# Side chains at a minibinder's interface with ketosteroid isomerase

The target was a bacterial ketosteroid isomerase.

Target sequence: MTNLEKSTTLLKQAYAAFNARDMEGALSTMHADVEWPNGMEGGTVHGHEGVREYWTRQWGMINPHVGPVSFELDSSGSVVVGVHQVVRDLSGKILLDRMVQHVYSVKEGLIQSMTIRD

Starting minibinder sequence: DEEEGAELDEEQKKRRKERVRALMDKIARKFKENGNANADRLLRLYVRAVRFERIILRGRSTKEKELAKEVDQ

Predicted starting complex, target first:
Amino acid sequence: MTNLEKSTTLLKQAYAAFNARDMEGALSTMHADVEWPNGMEGGTVHGHEGVREYWTRQWGMINPHVGPVSFELDSSGSVVVGVHQVVRDLSGKILLDRMVQHVYSVKEGLIQSMTIRD
Amino acid sequence: DEEEGAELDEEQKKRRKERVRALMDKIARKFKENGNANADRLLRLYVRAVRFERIILRGRSTKEKELAKEVDQ
Repeated sequence: MTNLEKSTTLLKQAYAAFNARDMEGALSTMHADVEWPNGMEGGTVHGHEGVREYWTRQWGMINPHVGPVSFELDSSGSVVVGVHQVVRDLSGKILLDRMVQHVYSVKEGLIQSMTIRD
Repeated sequence: DEEEGAELDEEQKKRRKERVRALMDKIARKFKENGNANADRLLRLYVRAVRFERIILRGRSTKEKELAKEVDQ
């Protein structure tokens, strides 16, 4: 498998776990010192505990779904994912329905960092 | 509104909940009006409104007014 194919498999696993609210499944795709964006409050969170705390808060306030639709390597070796993002409130009403890009650094088969790009 | 930290009676809690719900509805409408523009900002404002509804029904009105101002910008 190419490095892109391995990263695609990893990232599909991460998105599927997130959408299923499988916290530990999603965290298992990440390095212990992962950097992750805090899209709700700004800034970044760090490590599995930072991500766990952030997603626990997020899922208590909004109901996001992130569907990957494309995967490409950029010139720096990062993986750029085209994402269909749908965010609902907790009653199920759609708040946001857009395409966004997630840019990942994948190191040694695990997610090292992500940034959100529109 | 009421002083921060003051305990609200049930009518005051209802009125505050209604105002925060109105802010949440306004933010939801702005999502539709703006498309992808401001999506991250509007999401952050929505999250703050949810927090107000859950936490500051005990009288924390100052941040509510700040939120309403930011929503109107």

All structures and effects on binding described here came from computation, and none was measured in an experiment.

## The second helix and the target's hydrophobic patch

Tyr46→Ser, in the binder's second helix, made the modelled interaction much weaker than that of the starting design. Tyr46 had rested against the target's Ile62 and Leu95, and with serine the binder could not be placed reliably. A small polar side chain probably could not cover these hydrophobic residues as the aromatic ring had.

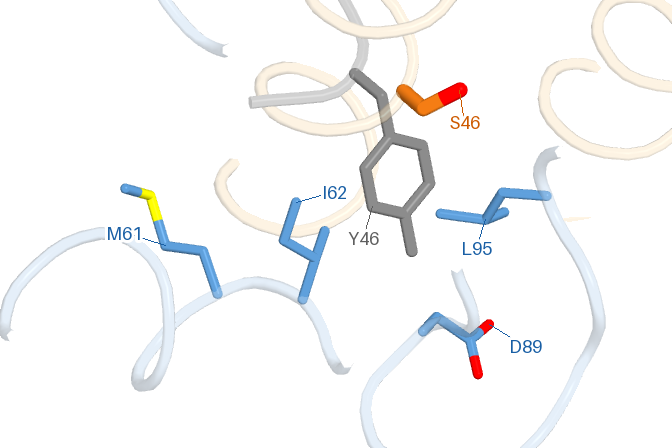
Tyr46→Ser, with the old side chain in gray, the new one in orange, and target residues Met61, Ile62, Asp89 and Leu95 in blue. Throughout, dashed lines are the polar contacts of just the one model drawn; the text follows the consensus of the predictions, so the two can differ.

The next variant paired Leu43→Ile with Arg44→Val, and the modelled interaction weakened. Leu43 had touched the target's Ile62, while Arg44 lay along its Met40 and Glu41; the variant's position on the target was uncertain. Both replacements branch close to the backbone, which tends to suit a helix less well, but their effects could not be separated.

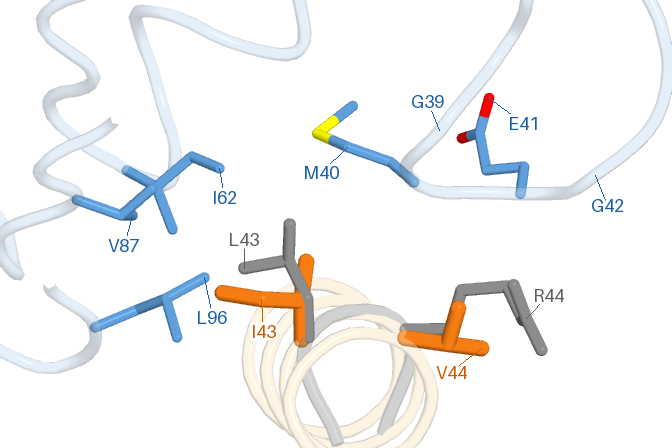
Leu43→Ile and Arg44→Val beside target residues Met40, Glu41, Ile62, Val87 and Leu96.

With Leu43→Tyr alone, the modelled interaction became far weaker. Leucine had offered a compact aliphatic partner to the target's Ile62, whereas tyrosine left no dependable picture of the complex. The space may have been too tight for a rigid ring, or too nonpolar for its hydroxyl.

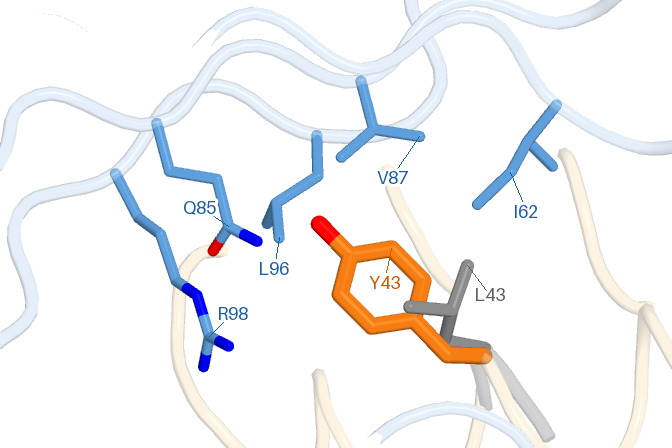
Leu43→Tyr among target residues Ile62, Gln85, Val87, Leu96 and Arg98.

## Along the target strand from Leu95 to Arg98

Asp40→Asn left the modelled interaction essentially unchanged. Asp40, on the second helix, had formed a salt bridge with the target's Arg98, and asparagine instead made hydrogen bonds to both Arg98 and the target's Asp118. An amide can both donate and accept hydrogen bonds, which plausibly made up for the lost charge pair. The mutation was not kept.

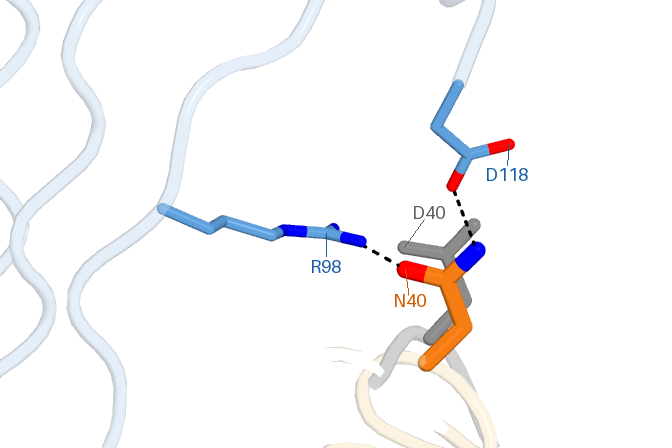
Asp40→Asn next to the target's Arg98 and Asp118.

In the first helix, Phe31→Tyr weakened the modelled interaction. The phenyl ring had lain against the target's Leu95 and Leu96, and adding a single hydroxyl left the binder's placement in doubt. Burying a polar group without a hydrogen-bond partner is costly, which may have been the difficulty here.

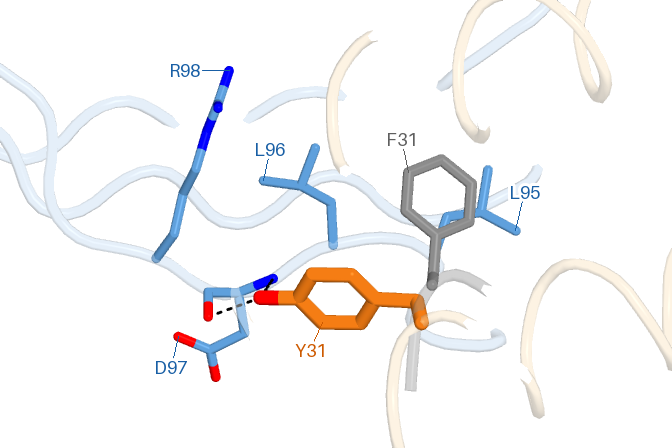
Phe31→Tyr alongside target residues Leu95, Leu96, Asp97 and Arg98.

## Outside the contact surface and at its center

Gly5→Glu, in the loop at the binder's N-terminus, made no appreciable difference to the modelled interaction. Neither residue kept up a contact with the target. Elsewhere, the binder's Lys32 came near the target's Lys93, a meeting of like charges with no evident net cost. The starting design remained the best design so far.

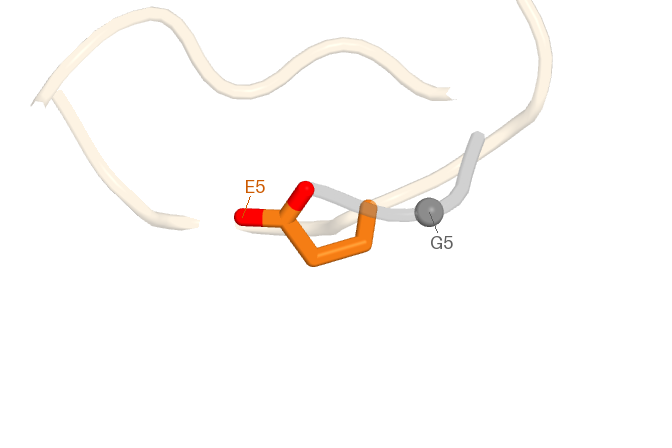
Gly5→Glu, with the old binder laid onto the new pose and no target residue near enough to draw.

The modelled interaction grew weaker with Tyr46→His. No well-defined complex emerged to show whether histidine could take over tyrosine's contacts with the target's Ile62 and Leu95. The loss was smaller than with serine, suggesting that a ring retained some value, although this one was smaller and more polar than the original.

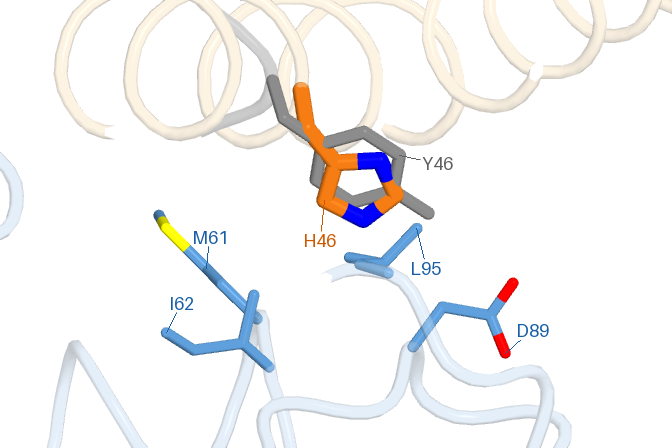
Tyr46→His facing target residues Met61, Ile62, Asp89 and Leu95.

Glu18→Lys, in the first helix, strengthened the modelled interaction. Position 18 had no lasting contact with the target before or after, so the contacts did not explain the gain. Reversing a charge could have altered long-range electrostatics or the behavior of the binder's own helix. This variant became the best design so far, and Lys18 was carried forward.

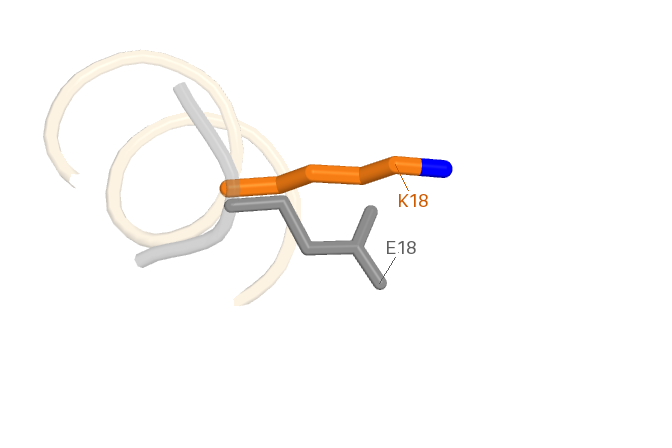
Glu18→Lys, with no target residue close enough to be shown.

## The contact face of the second helix

Together, Ala39→Glu and Arg44→Glu made the modelled interaction much weaker than that of the best design so far. Ala39 had fitted against the target's Leu96 and Arg98, and Arg44 against its Met40 and Glu41; afterward, no reliable binding arrangement was found. Glutamate may have been too bulky and polar at position 39, or repelled by Glu41 at position 44, but neither mutation was tested alone.

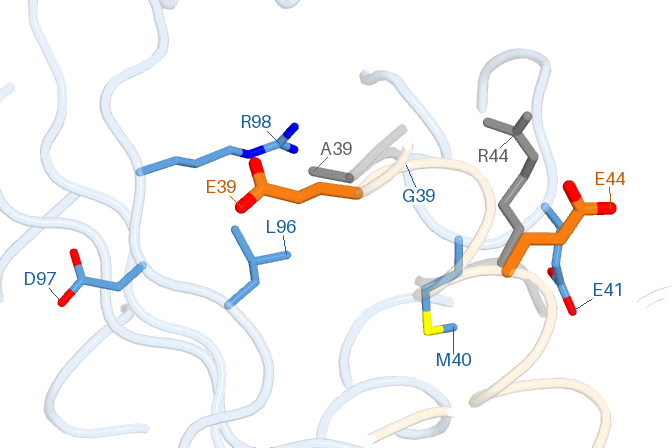
Ala39→Glu and Arg44→Glu with target residues Met40, Glu41, Leu96, Asp97 and Arg98.

A variant carrying Tyr46→Gln and Val50→Ala showed a far weaker modelled interaction. Tyr46 had covered the target's Ile62 and Leu95, and Val50, one helical turn along, had met its Met61. Both mutations removed nonpolar surface, a likely reason why the binder no longer had a clear docking position. The result agreed with the other losses at position 46, but left the share due to Ala50 unknown.

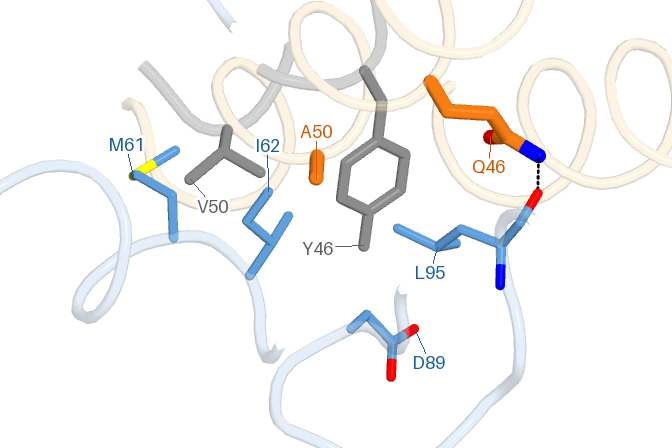
Tyr46→Gln and Val50→Ala opposite target residues Met61, Ile62, Asp89 and Leu95.

Combining Asp40→Lys with Val47→Tyr weakened the modelled interaction. Lys40 gave up the salt bridge to the target's Arg98 and only grazed its Asp118, whose like charge had been close to Asp40. Tyr47 kept valine's contacts with the target's Met40 and Met61, added packing against Glu41, and made hydrogen bonds to Glu41 and Arg57.

Nearby, the binder's Arg44 gained a hydrogen bond to the backbone of target Gly39, and its Arg51 settled against Met61, while its Leu43 lost touch with target Ile62. The new contacts apparently did not repay what was lost, though either mutation could have been responsible.

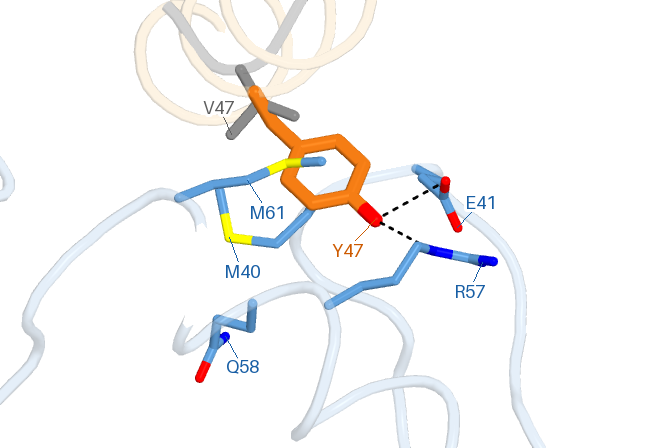
Val47→Tyr amid target residues Met40, Glu41, Arg57, Gln58 and Met61.

## Around the target's Glu41 and away from the interface

The modelled interaction was weaker when Asn36→Ile and Arg51→Lys were made together. Ile36, in the loop between the first two helices, leaned on the target's Arg98 as asparagine had. Lys51, in the second helix, preserved the salt bridge to the target's Glu41 and lay against both Glu41 and Met61, but the binder's Arg44 lost its contact with target Met40. That loss, or a loop less comfortable with isoleucine, might have accounted for the result.

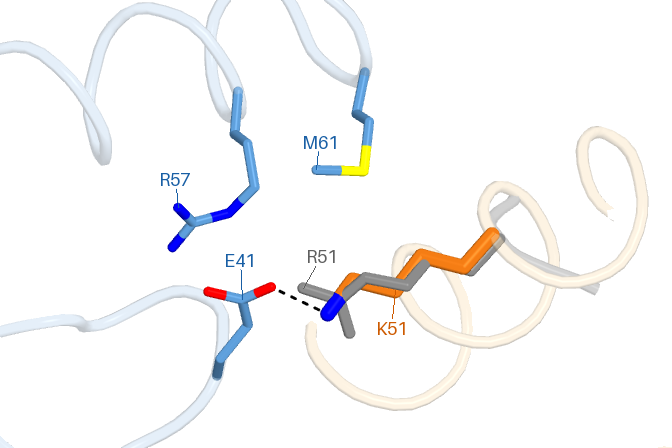
Arg51→Lys near the target's Glu41, Arg57 and Met61.

Leu43→Phe with Arg51→Asn greatly weakened the modelled interaction. Leu43 had contacted the target's Ile62 and Arg51 had paired with its Glu41, but the variant could not be positioned with any certainty. Phenylalanine may have crowded position 43, as suspected for tyrosine, and a short, neutral asparagine could not supply a salt bridge. Either or both could have mattered.

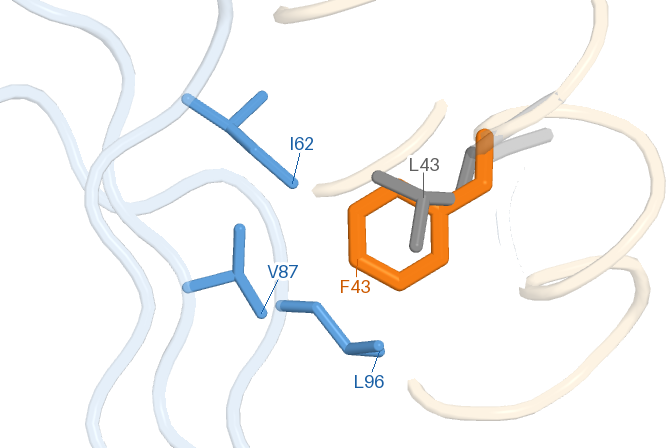
Leu43→Phe beside the target's Ile62, Val87 and Leu96.

Lys17→Gly, in the first helix, made the modelled interaction much stronger. Neither residue was in steady contact with the target, and the only contact gained was between the binder's Arg51 and the target's Met61. Glycine usually destabilizes a helix, and the added flexibility might have let the binder settle differently, but the contacts gave no clear account of so large a gain. Gly17 joined Lys18 in the best design so far.

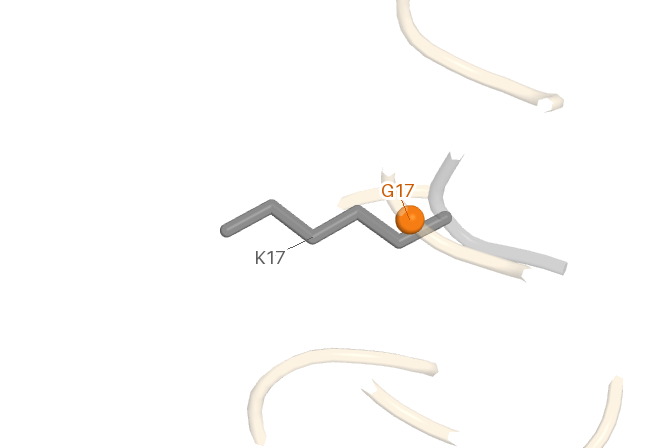
Lys17→Gly, with no target residue within drawing distance.

After Arg51→Trp, the modelled interaction was far weaker. Tryptophan still lay against the target's Met61, but the salt bridge to its Glu41 was gone. The mutation also removed a positive charge from the vicinity of the target's Arg57, so the attraction to Glu41 seemed to be worth more than relief from that repulsion. The bulk of the ring may have added to the cost.

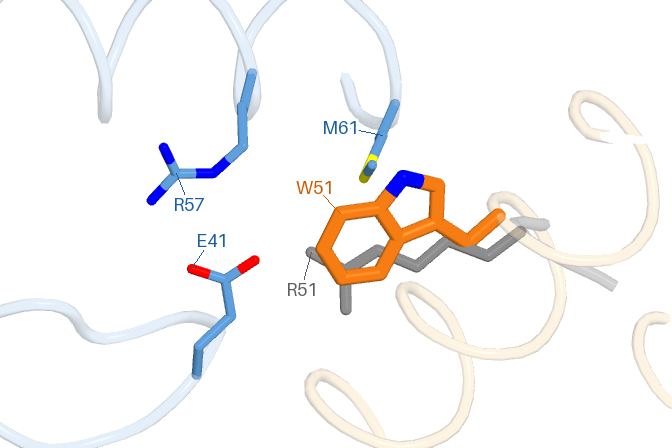
Arg51→Trp with target residues Glu41, Arg57 and Met61.

Arg44→Met and Arg54→Gln, both on the second helix, together gave a stronger modelled interaction. Met44 stayed against the target's Met40 without arginine's contact to Glu41, and Gln54 maintained the hydrogen bond to the backbone of target Gly60. The binder's Leu43 lost its contact with target Ile62.

Methionine plausibly made a good nonpolar partner for another methionine, and a hydrogen bond to backbone required no charge. Neither mutation could be credited separately, and both were carried into the best design so far.

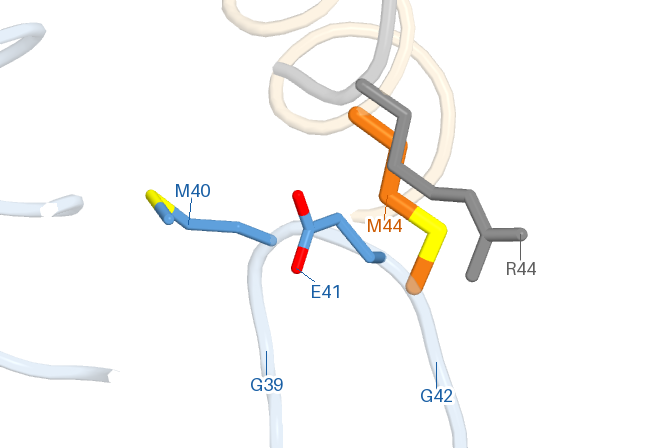
Arg44→Met next to target residues Gly39, Met40, Glu41 and Gly42.

## The first helix beside the target's Lys93 and Leu95

Ala28→Val weakened the modelled interaction. Alanine had only brushed the target's Lys93 and Leu95, and valine did the same, so the contacts offered little explanation. The larger, branched side chain may have fitted the binder's first helix less well.

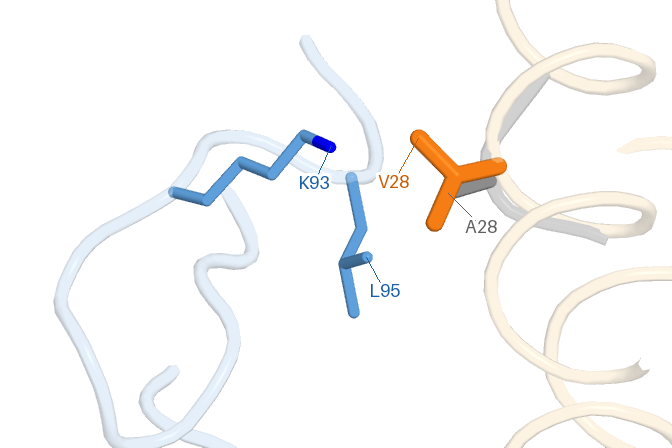
Ala28→Val near the target's Lys93 and Leu95.

At the same position, Ala28→Leu left the modelled interaction much weaker than that of the best design so far. Leucine made fuller contact with the target's Leu95, and the binder's Met44 gained a contact with target Glu41. Because leucine is well suited to helices, size was the simpler explanation for both results at position 28: extra bulk may have disturbed how the helices sat against each other or against the target.

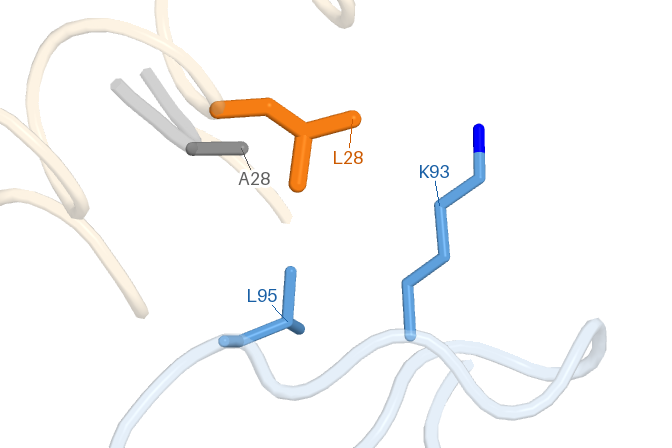
Ala28→Leu beside target residues Lys93 and Leu95.

## The interface as a whole

The best design overall carried Lys17→Gly, Glu18→Lys, Arg44→Met and Arg54→Gln. Its modelled interaction was much stronger than that of the starting design, and its interface was predicted with confidence.

Final sequence: DEEEGAELDEEQKKRRGKRVRALMDKIARKFKENGNANADRLLMLYVRAVRFEQIILRGRSTKEKELAKEVDQ

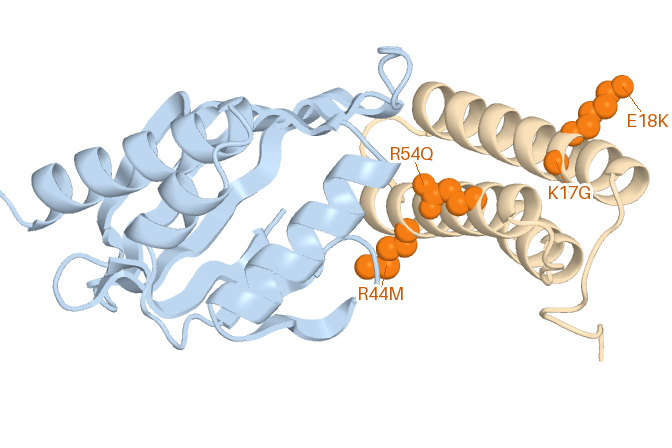
The whole final complex, with the target in pale blue, the binder in pale orange, and the side chains that differ from the start as orange spheres.

The predictions favored a binder that met this target's leucines, isoleucine and methionines with a closely fitted hydrophobic face. Two binder rings appeared central: Phe31 against target Leu95 and Leu96, and Tyr46 against target Ile62 and Leu95. Around them, the binder's small Ala39 sat against Leu96 and Arg98, its Met44 and Val47 covered Met40, and its Val50 met Met61.

At the edges, the predictions favored complementary polar groups. These were a positive Arg51 for the target's Glu41, aspartate or asparagine at position 40 for the target's Arg98, and a hydrogen-bonding side chain at position 54 for the backbone of target Gly60. The binder's Asn36 also rested on Arg98. Away from the target, Gly17 and Lys18 were preferred for reasons that the contacts did not establish.

The predictions argued against a smaller, more polar residue at position 46, a hydroxyl on the ring at 31, tryptophan in place of the charge at 51, and side chains larger than alanine at 28. They also favored leucine over an aromatic ring at 43, even though Leu43 had no steady target contact in the final design. Glutamates at 39 and 44, and lysine at 40 with tyrosine at 47, were disfavored as pairs. Added contacts alone did not ensure stronger predicted binding, which seemed to depend more on matching each side chain's size and polarity to its site.